# Designing a nanobody against bacterial tRNA-specific adenosine deaminase

This site on bacterial tRNA-specific adenosine deaminase poses a problem of mixed chemistry. Along a helix and its neighbouring strands, nonpolar side chains lie among charged and polar ones. A binder has to cover the former without stripping the latter of water and leaving them unpaired.

Target sequence: MRWNDVDRHFMQLALELARSAPAVGEVPIAAVLVHEGKVLASAHNLRESRQDPTAHAELLAIRKAADHLRTWRLTDSTLYVTLEPCPMCAGAVVQARIARLVFGAWDPKAGACGSLLDIPSERRLNHRVEVLGGVLEEACQAILQSFFRAKRGGGPAKHESFSTE

Starting nanobody (VHH) sequence: QVQLVESGGGLVQAGGSLRLSCAASGFIFNAILLGWYRQAPGKQRELVAAIYRSGAIDYADFVEGRFTISRGNAKNTVYLQMNSLSVEDTAVYYCATMVPAGEFYYIAYWGQGTQVTVSS

Modelled complex:
């Protein structure tokens, strides 16, 4: 599936935000929510900063966009996220009535938008979401890979278990 | 507190060239992008070209290699060199930047726009 220049643009904005996350101790995952061609909300992960297992980029962006619009229905919106949403966030996308979900890197271990599960397309739910994965996939993968390599290579003093080279 | 002023628009024959300039004033240190958008009558505003904070450069598919975005020496001016113009490029061209605001938002700042008209 070919993605278009609009989807590339907004995914690149999400990537720019994701690059800020490691400086504050967060995994470099970010989301940008777009309505009528404009960014309504964006977030990167805040799980470590808030010690909140639900403080994922997608959920934070959804909540903030709903607050900004003063409505829980985010119809005609597109959510861009650098990593395939987990089951929690995929469900949040459906609950928010988001029209389109666009993501960068696939997550074979935890992804719920086509890898392990496909929640946004589940016909038994009362809302279906158009899903497009793989937009700027290599860049989205690289930022995560670089983060996790730096964490393993830069901090073995507290962790004895990993030493591959 | 961010102001953007475009210049360089005008009337040009198809196949011709124009160079647009945008002067930014105010605080753009945290800008996520500095770029050009356009809006033709009856159409939505669309990206033309952007330079992102990371240094990545992107062009809309319709540019097809004809335009080049660049930054000036002082980093507060952005240019769009437009070559091989066609009637379909007729639009108002806007300089734009996006700056993070708080934890969750980008604020977009736009110039007034400069008209580009391509005659056949």
């Amino acid at each position: 599936m070919r993605w278009n220049d609009v989807d590339r643009h907004f995914m690149q904005l999400a990537l720019e935000l994701a690059r800020s996350a490691p400086a504050v101790g967060e995994v470099p995952i970010a989301a940008v929510l777009v309505h009528e061609g404009k960014v309504l909300a964006s977030a990167h992960n805040l799980r470590e900063s808030r010690q909140d297992p639900t403080a994922h980029a997608e959920l934070l962006a959804i909540r903030k966009a709903a607050d900004h619009l003063r409505t829980w229905r985010l119809t005609d919106s597109t959510l861009y996220v650098t990593l395939e949403p987990c089951p929690m966030c995929a469900g949040a996308v459906v609950q928010a009535r988001i029209a389109r979900l666009v993501f960068g890197a696939w997550d074979p271990k935890a992804g719920a938008c086509g890898s392990l599960l496909d929640i946004p397309s589940e016909r038994r739910l009362n809302h279906r979401v158009e899903v497009l994965g793989g937009v700027l996939e290599e860049a989205c993968q690289a930022i995560l890979q670089s983060f996790f390599r730096a964490k393993r290579g830069g901090g073995p003093a507290k962790h004895e278990s990993f030493s591959t080279e | 507190q961010v102001q953007l002023v475009e210049s360089g628009g005008g009337l040009v024959q198809a196949g011709g060239s124009l160079r647009l300039s945008c002067a930014a004033s105010g605080f753009i240190f945290n800008a996520i992008l500095l770029g050009w958008y356009r809006q033709a009558p009856g159409k939505q505003r669309e990206l033309v070209a952007a330079i992102y904070r990371s240094g990545a450069i992107d062009y809309a598919d319709f540019v097809e290699g004809r335009f080049t975005i660049s930054r000036g020496n002082a980093k507060n001016t952005v240019y769009l060199q437009m070559n091989s113009l066609s009637v379909e490029d007729t639009a108002v061209y806007y300089c734009a930047t996006m700056v993070p605001a708080g934890e969750f938002y980008y604020i977009a700042y736009w110039g007034q726009g400069t008209q580009v008209t391509v005659s056949s």

Every structure here is a computed prediction, and every outcome is calculated from the modelled interface rather than measured. Numbering runs sequentially along each chain, not by an antibody scheme. Each mutant is made from the incumbent, the best design so far, and its edits carry forward only if it becomes the new incumbent.

## 1. I32T

With I32T in place, predicted binding falls sharply. In the incumbent, Ile32 of CDR1 rests against Leu13 and Glu16 on the target helix. Threonine is smaller and more polar, so it probably covers this patch less well. The mutant cannot be placed reliably, leaving its own contacts unknown.

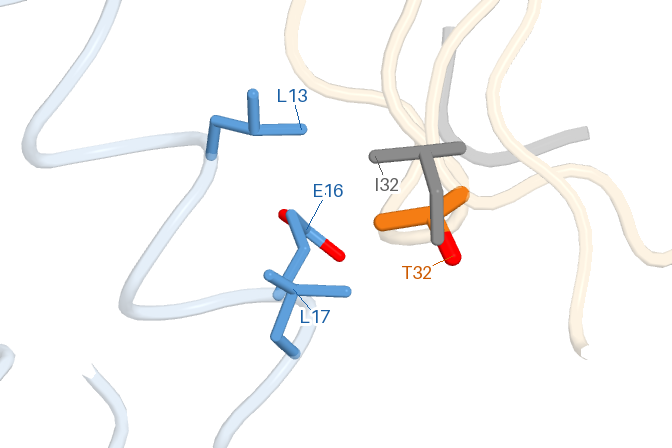
I32T beside target Leu13, Glu16 and Leu17, with the old side chain gray, the new one orange and target residues blue. These views use one predicted model apiece and draw its polar contacts as dashes; the discussion ignores those that don't recur across predictions.

## 2. Y52F

Predicted binding strength for the Y52F mutant is far lower than for the incumbent. Tyr52 of CDR2 hydrogen-bonds to target His9 and lies against His9, Gln12, Leu13 and Glu16. Phenylalanine keeps the ring but lacks the hydroxyl, and no dependable binding mode emerges, which suggests that the hydrogen bond matters.

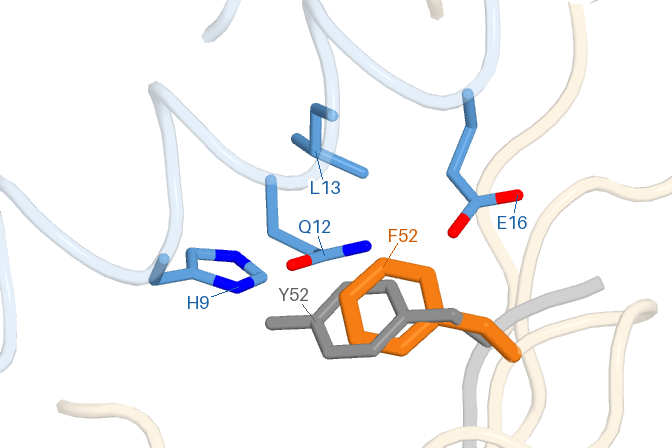
Y52F overlaid on the incumbent's pose, with target His9, Gln12, Leu13 and Glu16.

## 3. A108Q

Computationally, the binder carrying A108Q binds better than the incumbent and replaces it. Ala108 of CDR3 has no consistent target contact, whereas the longer glutamine just reaches target Val39.

Elsewhere, binder Gln44 meets target Glu36, and binder Arg45 nears the like-charged target Lys38. Binder Tyr52, Ser54 and Glu103 lose their packing with target Leu13, Arg19 and Leu46, respectively. These mixed changes do not clearly explain the gain.

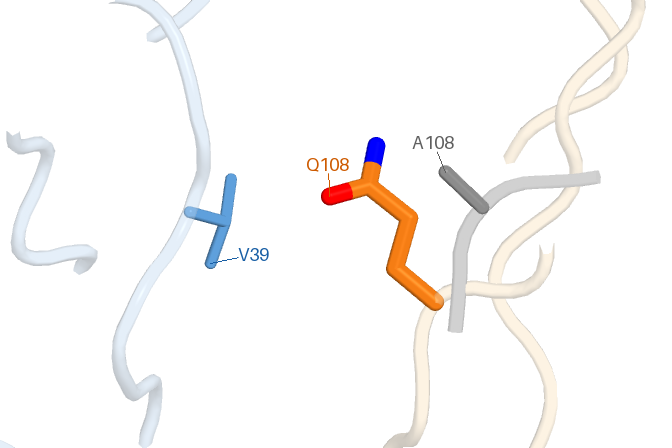
A108Q beside target Val39.

## 4. F104G

The verdict on the F104G mutant: it is predicted to bind much worse. In this incumbent, Phe104 of CDR3 leans on target Leu46 and Ser49. Glycine removes the ring and loosens the backbone, and the mutant's position becomes uncertain. In this background, apparently nothing compensates for the lost packing.

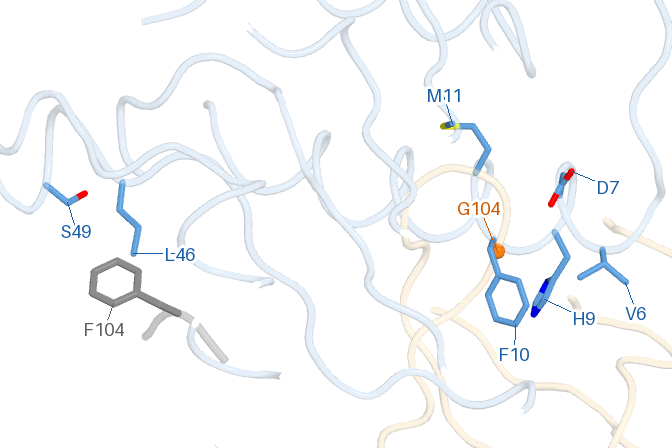
F104G overlaid on the incumbent's pose, with target residues including His9, Phe10, Leu46 and Ser49.

## 5. Y52F

Y52F is tried again, now alongside Gln108. Predicted affinity: much worse. Binder Tyr52 here hydrogen-bonds to both the backbone and side chain of target His9. A phenylalanine side chain can supply neither bond, and the model again fails to settle on a complex.

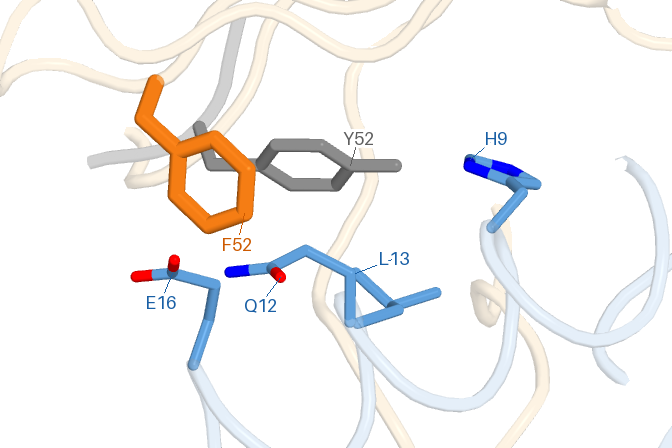
Y52F superimposed on the incumbent's pose, near target His9, Gln12, Leu13 and Glu16.

## 6. I32R

With I32R in place, modelled binding drops steeply. Binder Ile32 now sits against target Leu13 and Leu17. Arginine brings a long, charged side chain to these leucines, which offer its charge no partner. That mismatch may be why the mutant has no trustworthy placement.

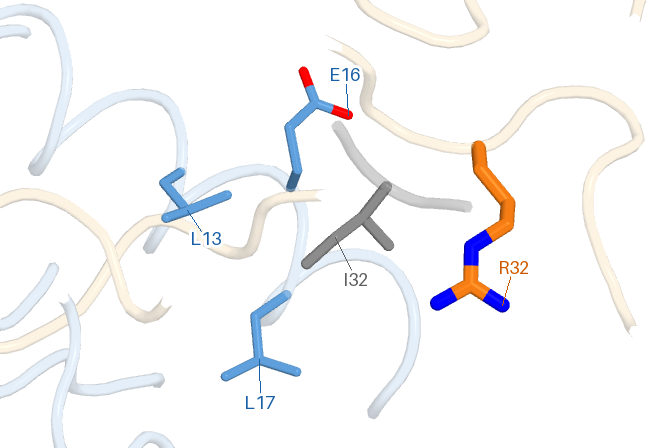
I32R overlaid on the incumbent's pose, with target Leu13, Glu16 and Leu17.

## 7. D58P

Computed binding strength for the D58P mutant is far below the incumbent's. Asp58 of CDR2 forms a salt bridge with target Arg8. Proline removes the charge and also constrains the backbone. Either could be responsible, and the mutant's structure is too uncertain to tell them apart.

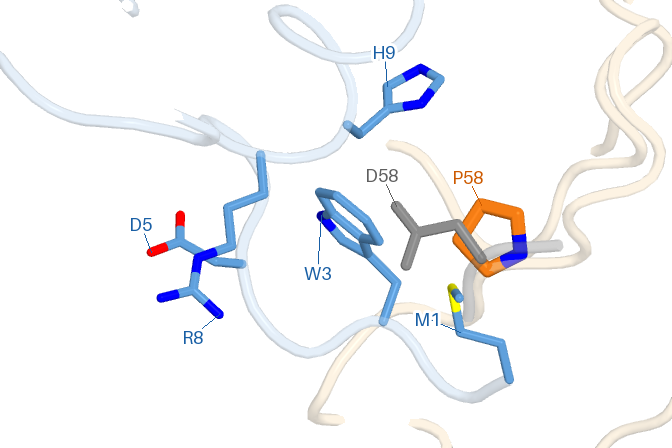
D58P with target Met1, Trp3, Asp5, Arg8 and His9.

## 8. L33Q

Computationally, the binder carrying L33Q binds much less favorably than the incumbent. Leu33 of CDR1 makes a nonpolar contact with target Leu13. Glutamine would put an amide against that hydrocarbon, probably at a cost in lost hydration, and no convincing complex results.

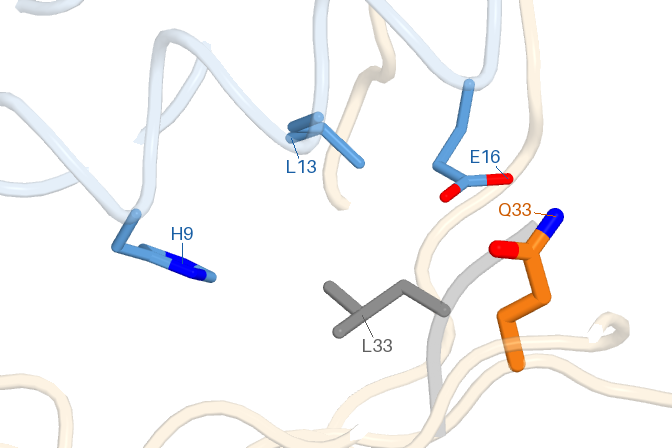
L33Q overlaid on the incumbent's pose, with target His9, Leu13 and Glu16.

## 9. Y52E

As for the Y52E mutant, it is expected to bind far worse. Binder Tyr52 hydrogen-bonds to target His9 while covering Gln12 and Glu16. Glutamate gives up the ring and would bring negative charge near target Glu16. Both plausibly hurt, though the mutant's contacts cannot be assigned.

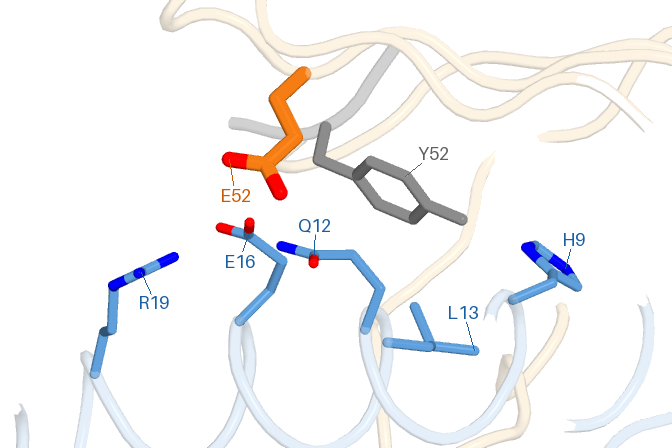
Y52E overlaid on the incumbent's pose, with target His9, Gln12, Leu13, Glu16 and Arg19.

## 10. Y105I and Y106F

Y105I and Y106F enter together. Predicted affinity: greatly reduced. In CDR3, Tyr105 lies along target Lys64, while Tyr106 contacts target Leu17 and hydrogen-bonds to Ser20. The edits remove the first residue's ring and both hydroxyls, and the binding mode becomes doubtful. Neither edit can be blamed alone.

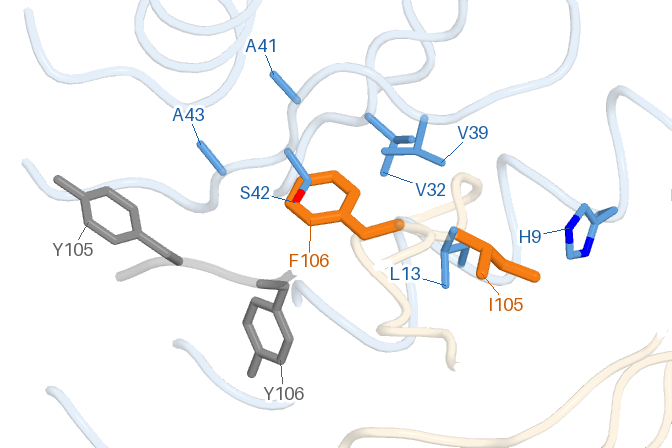
Y105I and Y106F overlaid on the incumbent's pose, with target residues including Leu13, Val39, Ala41, Ser42 and Ala43.

## 11. A56I and I107E

With A56I and I107E in place, predicted binding rises, and this mutant becomes the incumbent. Position 56 in CDR2 only grazes target Gln12, as either alanine or isoleucine. Position 107 in CDR3 has no lasting target contact before or after.

Binder Tyr52 regains target Leu13, binder Ile32 loses it, and the backbone of binder Tyr106 gains a hydrogen bond to target Ser42. The benefit may come indirectly from resettled loops, and cannot be credited to either edit alone.

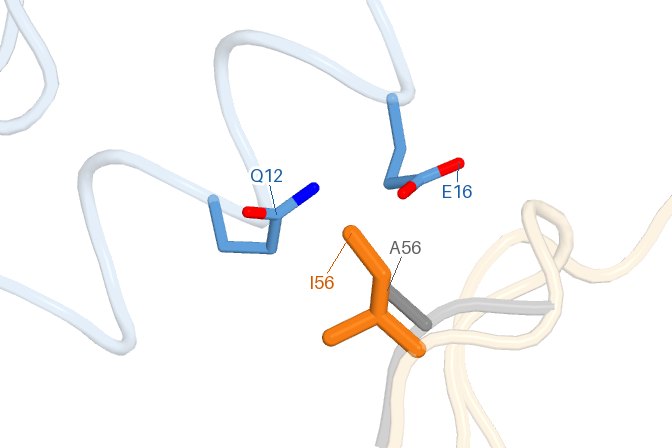
A56I beside target Gln12 and Glu16.

## 12. Y52F

Predicted binding strength for Y52F is far lower than for the new incumbent. Binder Tyr52 still hydrogen-bonds to target His9 and spans Gln12, Leu13 and Glu16. Removing its hydroxyl leaves the placement unresolved in a third background, strengthening the inference that a ring alone is insufficient.

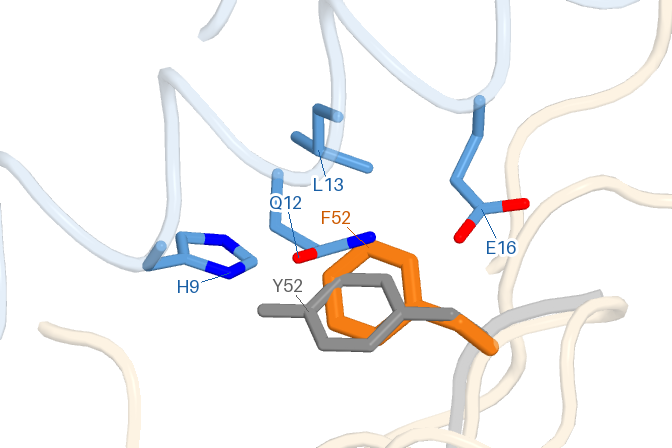
Y52F set onto the incumbent's pose, beside target His9, Gln12, Leu13 and Glu16.

## 13. M98N and Q108D

Computationally, the binder carrying M98N and Q108D compares very poorly with the incumbent. Met98 of CDR3 bridges target Leu13 and Val39. Binder Gln108 by now rests against Val39 and hydrogen-bonds to its backbone.

Asparagine is shorter and more polar than methionine, and aspartate lacks glutamine's reach and hydrogen-bond donor. Either or both could explain why the model cannot seat this mutant securely.

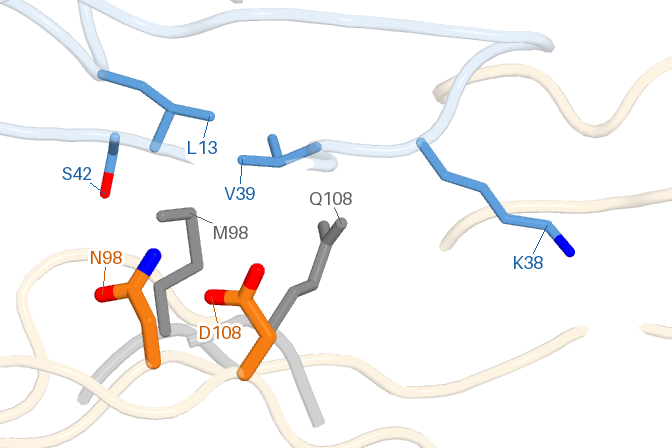
M98N and Q108D overlaid on the incumbent's pose, with target Leu13, Lys38, Val39 and Ser42.

## 14. I32D and S54E

The verdict on the I32D and S54E mutant: it is predicted to bind far worse. Binder Ile32 touches target Glu16 and Leu17, and Ser54 of CDR2 hydrogen-bonds to Glu16 through its backbone and side chain. The edits would crowd that acidic residue with further carboxylates. Repulsion is a reasonable guess, but the pose is unreliable and the edits are not tested separately.

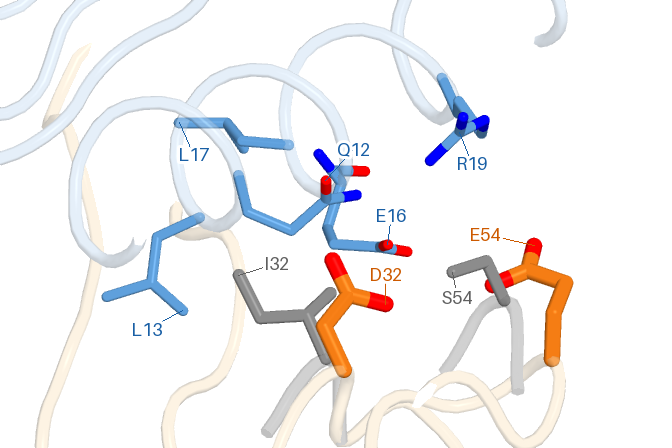
I32D and S54E overlaid on the incumbent's pose, with target Gln12, Leu13, Glu16, Leu17 and Arg19.

## 15. F104G

F104G is tried on the current background. Predicted affinity: improved, making this the incumbent. Before the edit, binder Phe104 nestles among target Ala43, His44, Leu46, Arg50 and Leu60. Gly104 instead forms a main-chain hydrogen bond with the backbone of His44. Neighbouring binder Tyr105 gains a hydrogen bond to Arg50 and contact with Leu60. Binder Ile32 recovers target Leu13, while binder Asp58 loses packing with target Arg8 but keeps the salt bridge.

Glycine seems to let the loop approach the target strand while Tyr105 takes over part of the ring's role. The same edit fares very badly in mutant 4, which lacks only A56I and I107E, so its effect appears to depend on one or both.

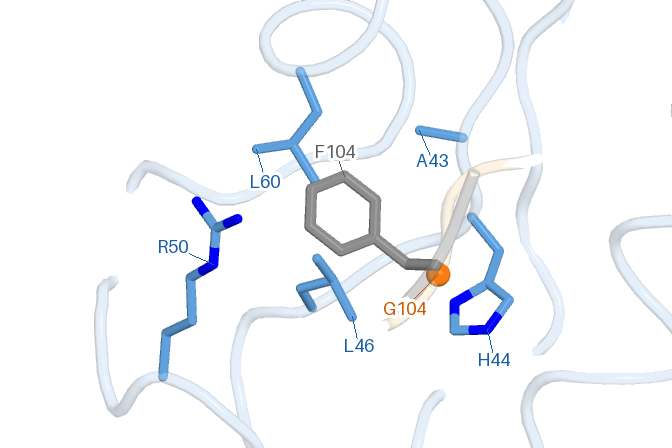
F104G with target Ala43, His44, Leu46, Arg50 and Leu60.

## 16. Y52R

With Y52R in place, predicted binding falls a long way. Like binder Tyr52, arginine hydrogen-bonds to target His9 and contacts Gln12 and Glu16, and it even adds a bond to the His9 backbone. However, neither it nor binder Leu33 now packs against His9, and binder Arg53 loses its hydrogen bonds to target Glu16 and Ser20. Hydrogen bonding without tyrosine's flat ring appears insufficient.

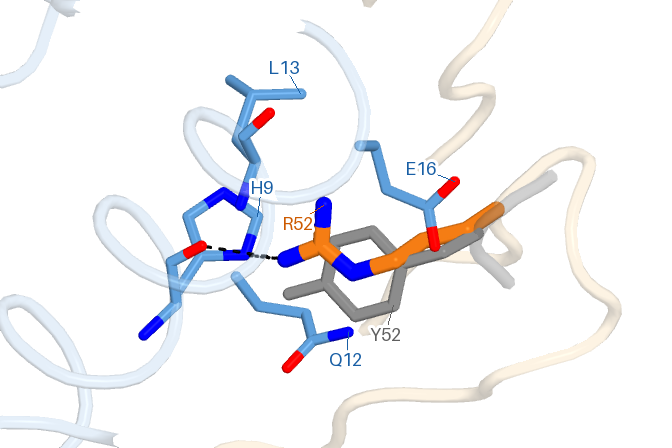
Y52R with target His9, Gln12, Leu13 and Glu16.

## 17. R53G

Modelled binding strength for the R53G mutant seems about level with the incumbent, which stays. Arg53 of CDR2 hydrogen-bonds to target Ser20 and the Glu16 backbone, whereas glycine merely brushes Glu16. Binder Tyr105 gains contact with target Leu46. The arginine's bonds may contribute little, or the new contact may offset their loss.

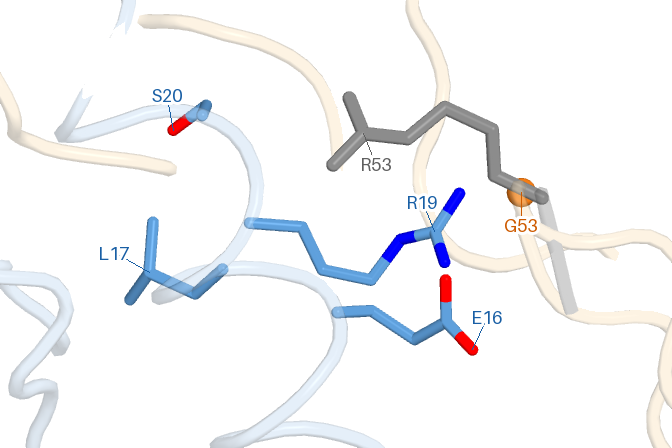
R53G with target Glu16, Leu17, Arg19 and Ser20.

## The final design and what the target wants

The best design is mutant 15, carrying A56I, F104G, I107E and A108Q. It is predicted to bind far better than the starting nanobody, and its interface is modelled with confidence.

Final sequence: QVQLVESGGGLVQAGGSLRLSCAASGFIFNAILLGWYRQAPGKQRELVAAIYRSGIIDYADFVEGRFTISRGNAKNTVYLQMNSLSVEDTAVYYCATMVPAGEGYYEQYWGQGTQVTVSS

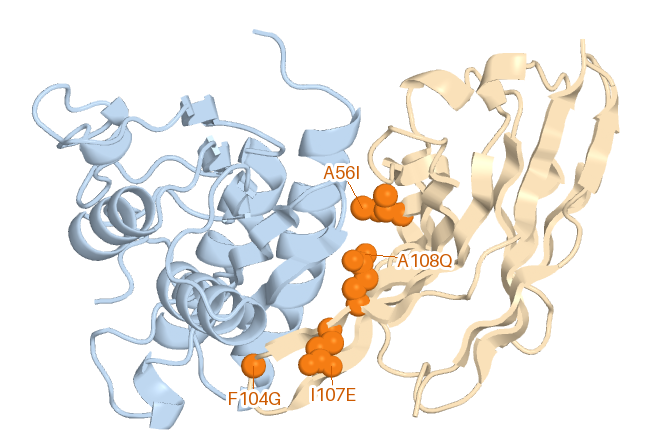
The final complex, with the target pale blue, the binder pale orange and side chains that differ from the start as orange spheres.

Along the target helix, the predictions favor tyrosine at binder position 52, offering both a ring and a hydroxyl to target His9. They favor nonpolar Ile32 and Leu33 over the target's Leu13 and Leu17 patch, and Asp58 over proline opposite target Arg8. Binder Arg53 appears replaceable.

In CDR3, they favor Gln108 near target Val39. Gly104, bonded to the backbone of target His44, is favored only in the background containing Ile56 and Glu107, so a rejected loop edit can merit retesting after other changes. Binder Ser54, Met98, Tyr105 and Tyr106 also look worth keeping, though that evidence comes from paired edits.

The predictions disfavor polar or charged replacements against the target's leucines, added acids around its Glu16, and replacements of binder Tyr52 that keep only its ring or only its hydrogen bonding.